# Reshaping a nanobody against the S1 domain of ribonuclease R

Our target was the S1 motif domain of ribonuclease R from Vibrio cholerae serotype O1: GEELEGVVANVTSFGFFVRLTELHIDGLVHISTLANDYYHYDPIGQRLVGESFGAIYRLGDAVKVKVLAVNLDDRQIDFELV

Our binder began as this nanobody: QWQLVESGGGLVQAGGSLRLSCTASGFTVSTKIMAWYRQTAGNEREWVAFIHPGGITNYAKSVKGRFTISRDNAKNTVYLQMNSLKPEDTAVYYCATIDYRSDDLEATEYWGQGTPVTVSS

Structure prediction before any mutation:
């Protein structure tokens, strides 16, 4: 798929929501799709932090995503990071 | 409305096995990401396993190879088969899911009451 640019718009214990920069489309990157690490949720810092490699996904970060799934009936769009 | 009820916890010796069950009402488990979490005293809940609507599963490193998440759609039930149990697996185990709409940028979390598991050495 095509890579789309977005911004982390909210961080939760189960992943983070991304708002696409140009399309005003929102979607969820679920924590289970984050590769090769266990991510911990830091609600004070509004971030997910990788246990082994220290990667951080924080509110306001620029990210690139691909569309993983769309469920129009439930208004759900799932992304995965590129 | 949405309800999750766990069962199957108990006392087991190290090396033993347990199967936890989570029966859902108000929604269909096969259409949601379903999760097992666990919590030890004084600590935050930590995820253990996920199963996605398409059947893809994910596991925490500490349980991978020992635990298996599965579901029975006819019974609207999710399972956690826990093998080769260790004392450090002692925790209250919770079944969980989320209900979300992407344009809300947030979700409602739904949790069961928890089922305690104690693994004795």
């Amino acid at each position: 798929g095509e890579e789309l640019e977005g911004v982390v718009a909210n961080v939760t214990s189960f992943g983070f929501f991304v708002r696409l920069t140009e399309l005003h489309i929102d979607g969820l990157v679920h924590i289970s799709t984050l590769a090769n690490d266990y991510y911990h949720y830091d609600p004070i810092g509004q971030r997910l932090v990788g246990e082994s490699f220290g990667a951080i996904y924080r509110l306001g970060d620029a990210v690139k995503v691909k569309v993983l799934a769309v469920n129009l009936d439930d208004r759900q769009i799932d992304f995965e990071l590129v | 409305q949405w309800q999750l009820v766990e069962s199957g916890g108990g006392l087991v010796q190290a090396g033993g096995s347990l199967r936890l069950s989570c029966t859902a009402s108000g929604f269909t488990v096969s259409t949601k990401i379903m999760a097992w979490y666990r919590q030890t005293a004084g600590n935050e809940r930590e995820w253990v396993a996920f199963i996605h609507p398409g059947g893809i599963t994910n596991y925490a490193k500490s349980v991978k190879g020992r635990f298996t998440i599965s579901r029975d759609n006819a019974k609207n039930t999710v399972y956690l088969q826990m093998n080769s149990l260790k004392p450090e697996d002692t925790a209250v185990y919770y079944c969980a899911t989320i209900d979300y709409r992407s344009d809300d940028l947030e979700a409602t979390e739904y949790w069961g009451q928890g089922t305690p598991v104690t693994v004795s050495s």

The site centred on the target's strands, which offered F17, L28, H30 and the stretch from R75 to D78, with F14 and Y38 in loops nearby. Numbering is sequential along each chain and follows no antibody scheme. Nobody measured binding here; every structure and outcome came from a prediction model.

## 1. Y100K

We began in CDR3 with Y100K, which was predicted to bind far worse than the starting design. The tyrosine had rested against the target's F17, L28 and Q76, hydrogen bonding to D78 and, through its backbone, to Q76. With lysine, the model could not place the nanobody reliably. A positive charge near D78 was apparently no substitute for the ring.

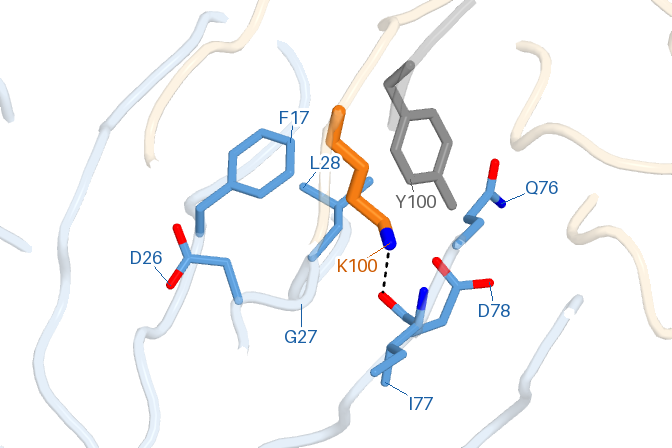
Y100K near target F17, L28, Q76 and D78, with the old side chain gray, the new one orange and the target's residues blue. Throughout, dashed lines are the polar contacts of just the one model drawn; only those that persist from model to model count as bonds in the text.

## 2. S102V

S102V, further along CDR3, ranked worse. Serine had touched target D26 and hydrogen bonded to the backbones of R75 and I77. The valine complex was uncertain, but a branched side chain without a hydroxyl probably suited this polar spot poorly.

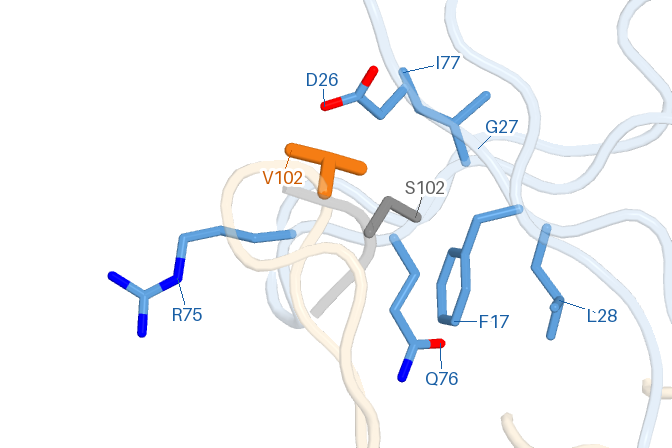
S102V beside target D26, R75 and I77.

## 3. Y100L/R101D

The CDR3 pair Y100L/R101D was far less likely to bind, by the model. Binder R101 had leaned against target R75, positive beside positive, so you might expect aspartate to help. Yet no dependable arrangement emerged. Leucine also removed the ring and hydroxyl at 100, so we could not apportion the blame.

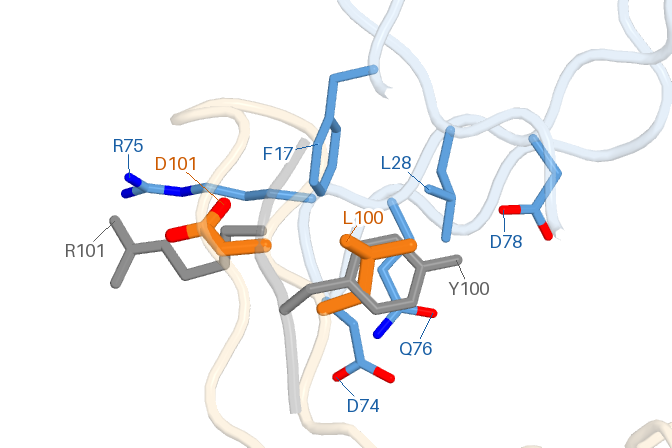
Y100L/R101D laid onto the earlier pose, near target F17, R75 and D78.

## 4. F50W/R101E/S102I

Next came F50W/R101E/S102I, which ranked far worse. In CDR2, F50 had covered the target's H30, I31 and S32. Tryptophan added bulk there, while CDR3 had a charge reversed and lost its serine hydroxyl at 102. Any of these could have mattered, and the structure was too doubtful to say which.

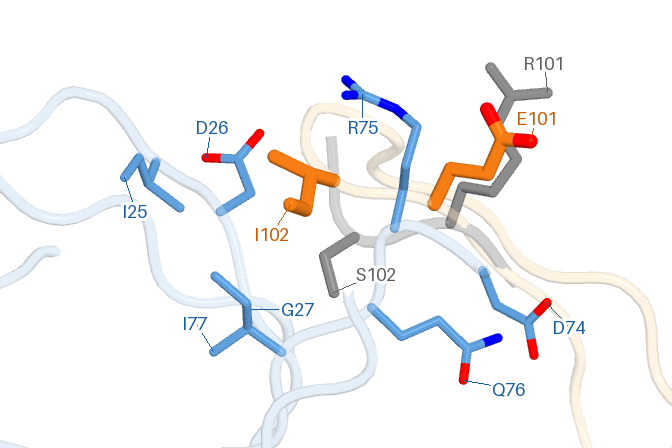
R101E and S102I near target D26, R75 and I77.

## 5. I33Q/D103R/E109Q

With I33Q/D103R/E109Q, the nanobody was predicted to bind more weakly. In CDR1, Q33 kept isoleucine's contact with target H30 and added a hydrogen bond to D78. In CDR3, however, R103 put a positive charge near target R75, and Q109 lost glutamate's hydrogen bond to target S13 and most of its contact with F14. Those costs plausibly outweighed the new bond.

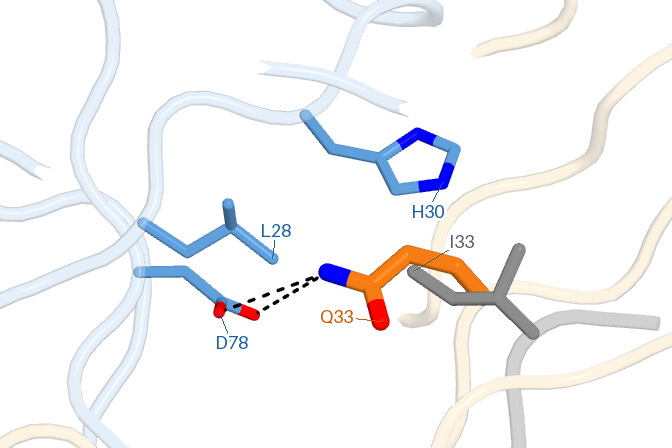
I33Q with target L28, H30 and D78.

## 6. Y100T

Y100T ranked far worse than the running best, still our starting design, and gave no trustworthy complex. Threonine retained a hydroxyl but was presumably too short to reach target D78 or cover F17 and L28 as tyrosine had.

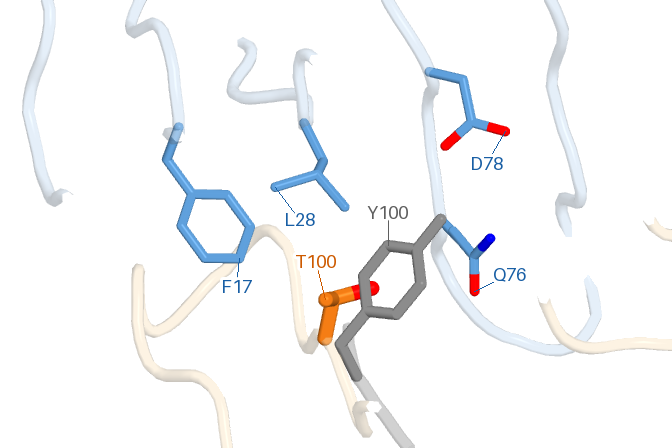
Y100T among target F17, L28, Q76 and D78.

## 7. E106D/E109K

Two CDR3 swaps, E106D/E109K, made binding less likely, by the model. E106 had only grazed target N10 and F17, whereas E109 had hydrogen bonded to S13 and lain against F14. That made lysine the likelier culprit, although the new contacts were unresolved and neither swap was tested alone.

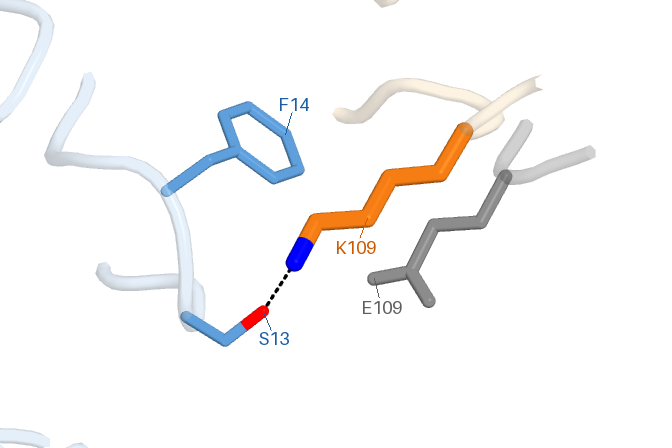
E109K beside target S13 and F14.

## 8. N58S/Y100L/L105Y

N58S/Y100L/L105Y was predicted to bind far more weakly. N58 in CDR2 had touched target S32, and L105 in CDR3 had nestled against target A9, F17 and D26. The model found no convincing fit for the variant. Given the single swaps at 100, losing that tyrosine may have been enough.

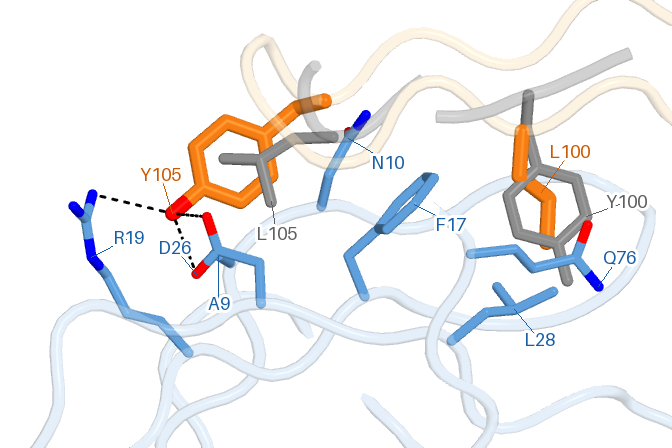
Y100L and L105Y near target A9, F17, D26 and L28.

## 9. G54A/D99Y

G54A/D99Y ranked better and became the running best. In CDR2, alanine reached target L68, where glycine had made no lasting contact. Nearby, binder H52 gained contacts with L68 and D78, including a hydrogen bond to the latter. Position 99 in CDR3 had no steady partner before or after. Closer seating of CDR2 was a reasonable explanation, though Y99 could have helped indirectly.

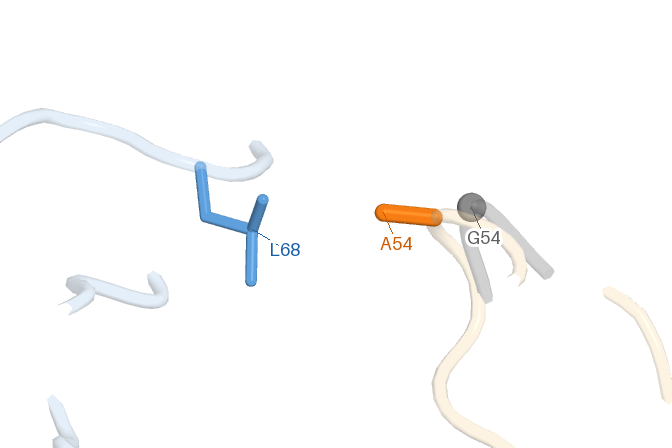
G54A beside target L68, with the old binder laid onto the new pose.

## 10. T31Q

On that new background, T31Q ranked about the same, and it was not kept. Threonine and glutamine alike merely brushed target N71 and Q76 from CDR1, so the longer polar side chain found no firm partner.

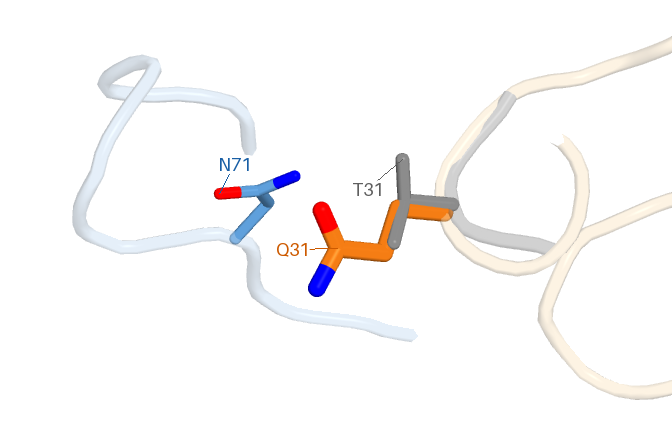
T31Q near target N71.

## 11. T31Y

T31Y also left predicted binding essentially unchanged and was set aside. Even an aromatic ring only skimmed the same two target residues, suggesting a tolerant position on the rim of the interface.

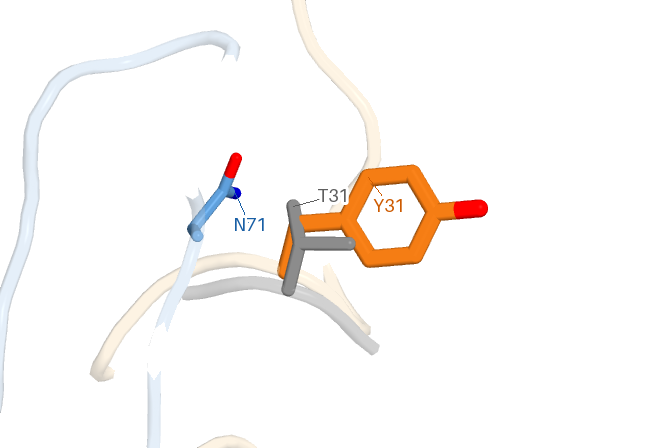
T31Y near target N71.

## 12. F50Y/Y100R

By the model, F50Y/Y100R was far less likely to bind, and its placement was unreliable. One swap added a hydroxyl to the ring facing target H30, I31 and S32. The other put a flexible positive side chain where tyrosine had met target F17 and L28. The resemblance to Y100K pointed to arginine, without clearing F50Y.

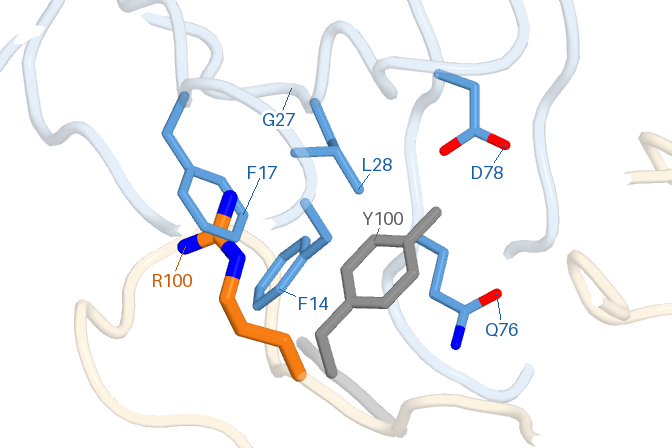
Y100R laid onto the earlier pose, near target F17, L28 and D78.

## 13. I33L/I56M

I33L/I56M was predicted to bind worse. Position 33 in CDR1 still met target H30, and position 56 in CDR2 still met target L68. Both stayed hydrophobic, and the contacts did not explain the decline.

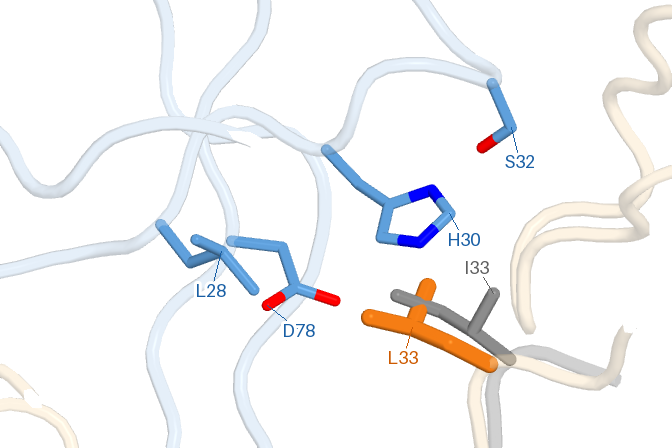
I33L with target L28, H30 and S32.

## 14. A54R/L105G/A107S

A54R/L105G/A107S was predicted to bind more tightly, and all three swaps were carried forward. R54 gave up alanine's contact with target L68. G105 lost leucine's packing and the backbone hydrogen bond to target N10. Meanwhile, position 107 in CDR3 traded contact with target F14 for F17 and made its own hydrogen bond to N10.

The whole nanobody also shifted. Its A35 met target F14, its Y37 hydrogen bonded to the backbone of S13, and its W47 reached S32, while its H52 let go of L68 and D78. The gain may have come from this reseating, which we could not assign to any one swap.

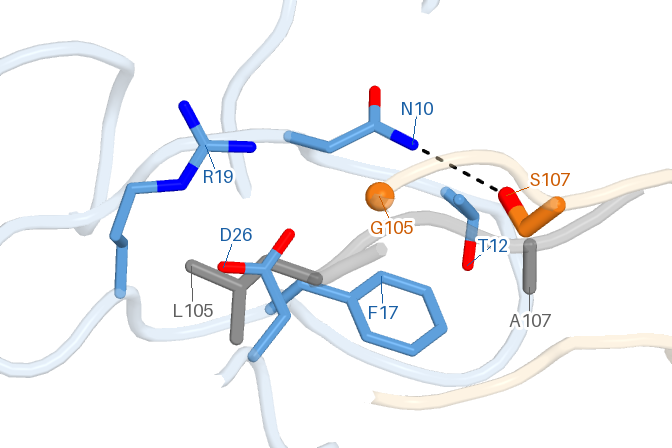
L105G and A107S near target N10, F17 and D26, with the old binder laid onto the new pose.

## 15. S102H/E109H

Against this running best, S102H/E109H ranked far worse. S102 had been hydrogen bonded to the backbones of target D26, R75 and I77, and E109 to both the backbone and side chain of target S13. Histidine rings probably could not reproduce that close polar fit, though we had no credible structure to check.

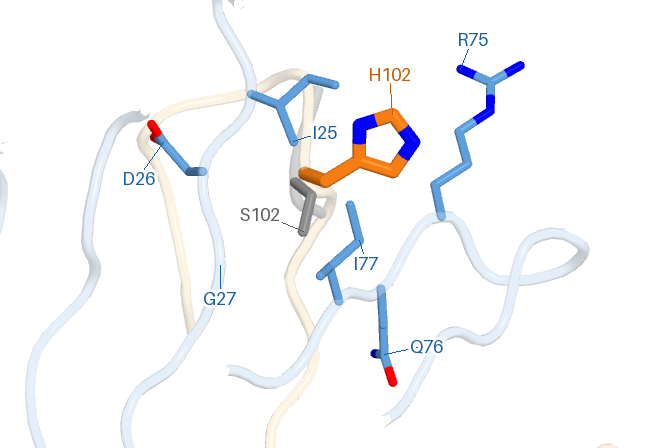
S102H beside target D26, R75 and I77.

## 16. R101N

R101N alone was predicted to bind far worse. It removed the like charge next to target R75, yet the model no longer settled on a complex. Perhaps arginine's long side chain, lying against R75 or supporting CDR3, was worth more than the repulsion cost.

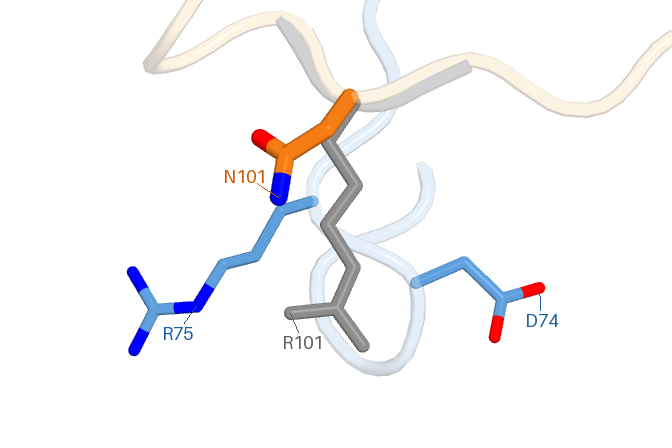
R101N beside target D74 and R75.

## 17. D104A

D104A ranked better and was kept. Neither aspartate nor alanine at this CDR3 position held a steady contact with the target, so the contacts offered no explanation. Removing a charge or altering the loop's preferred shape may have helped.

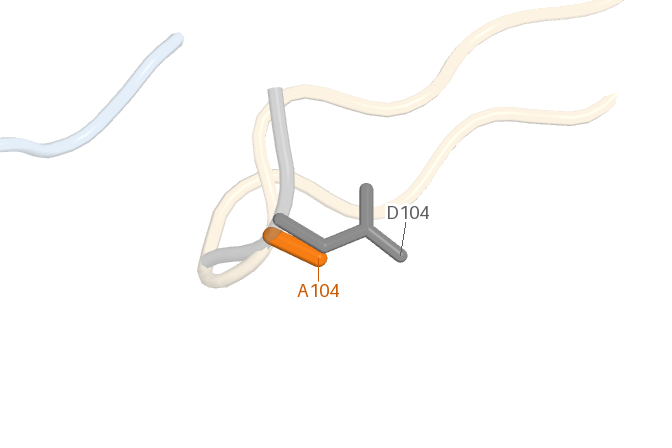
D104A, with no target residue close enough to be drawn.

## What this target wants from a binder

The best design overall carried G54R/D99Y/D104A/L105G/A107S. It ranked far better than the start, with a confidently predicted interface.

Here is its sequence: QWQLVESGGGLVQAGGSLRLSCTASGFTVSTKIMAWYRQTAGNEREWVAFIHPRGITNYAKSVKGRFTISRDNAKNTVYLQMNSLKPEDTAVYYCATIYYRSDAGESTEYWGQGTPVTVSS

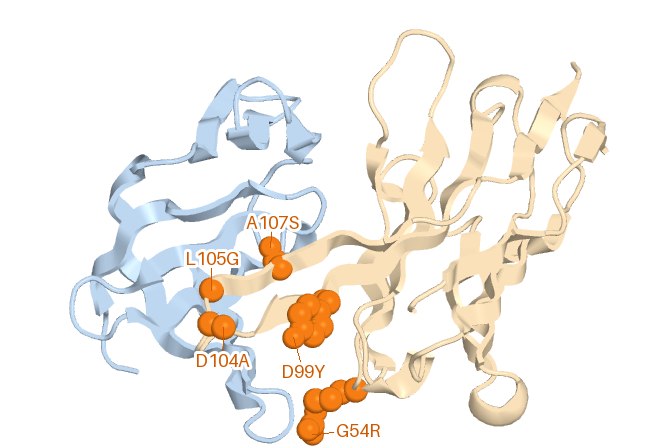
The final complex, with the target pale blue, the binder pale orange and side chains that differ from the start as orange spheres.

So what did the predictions favor? Above all, they favored the binder's stretch from 100 to 102: a tyrosine to cover target F17 and L28 and bond to D78, a long arginine against R75, and a small, polar serine against the target's backbone. Single swaps supported each choice.

Around that core, the evidence came from combined swaps and modelled contacts. It favored acidic side chains at binder 103, which finally formed a salt bridge with target R75, and at 109, bonded to target S13. A small hydroxyl at 107 suited target N10. The binder's hydrophobic I33, A35, F50 and I98 gathered around target F14, while its framework W47 lay against I31, S32 and Y38.

The predictions argued against replacing Y100, enlarging S102, putting positive charges at 103 or 109, or removing R101 merely because its charge looked awkward. The gains came from positions around that core, some of which made no steady contact with the target.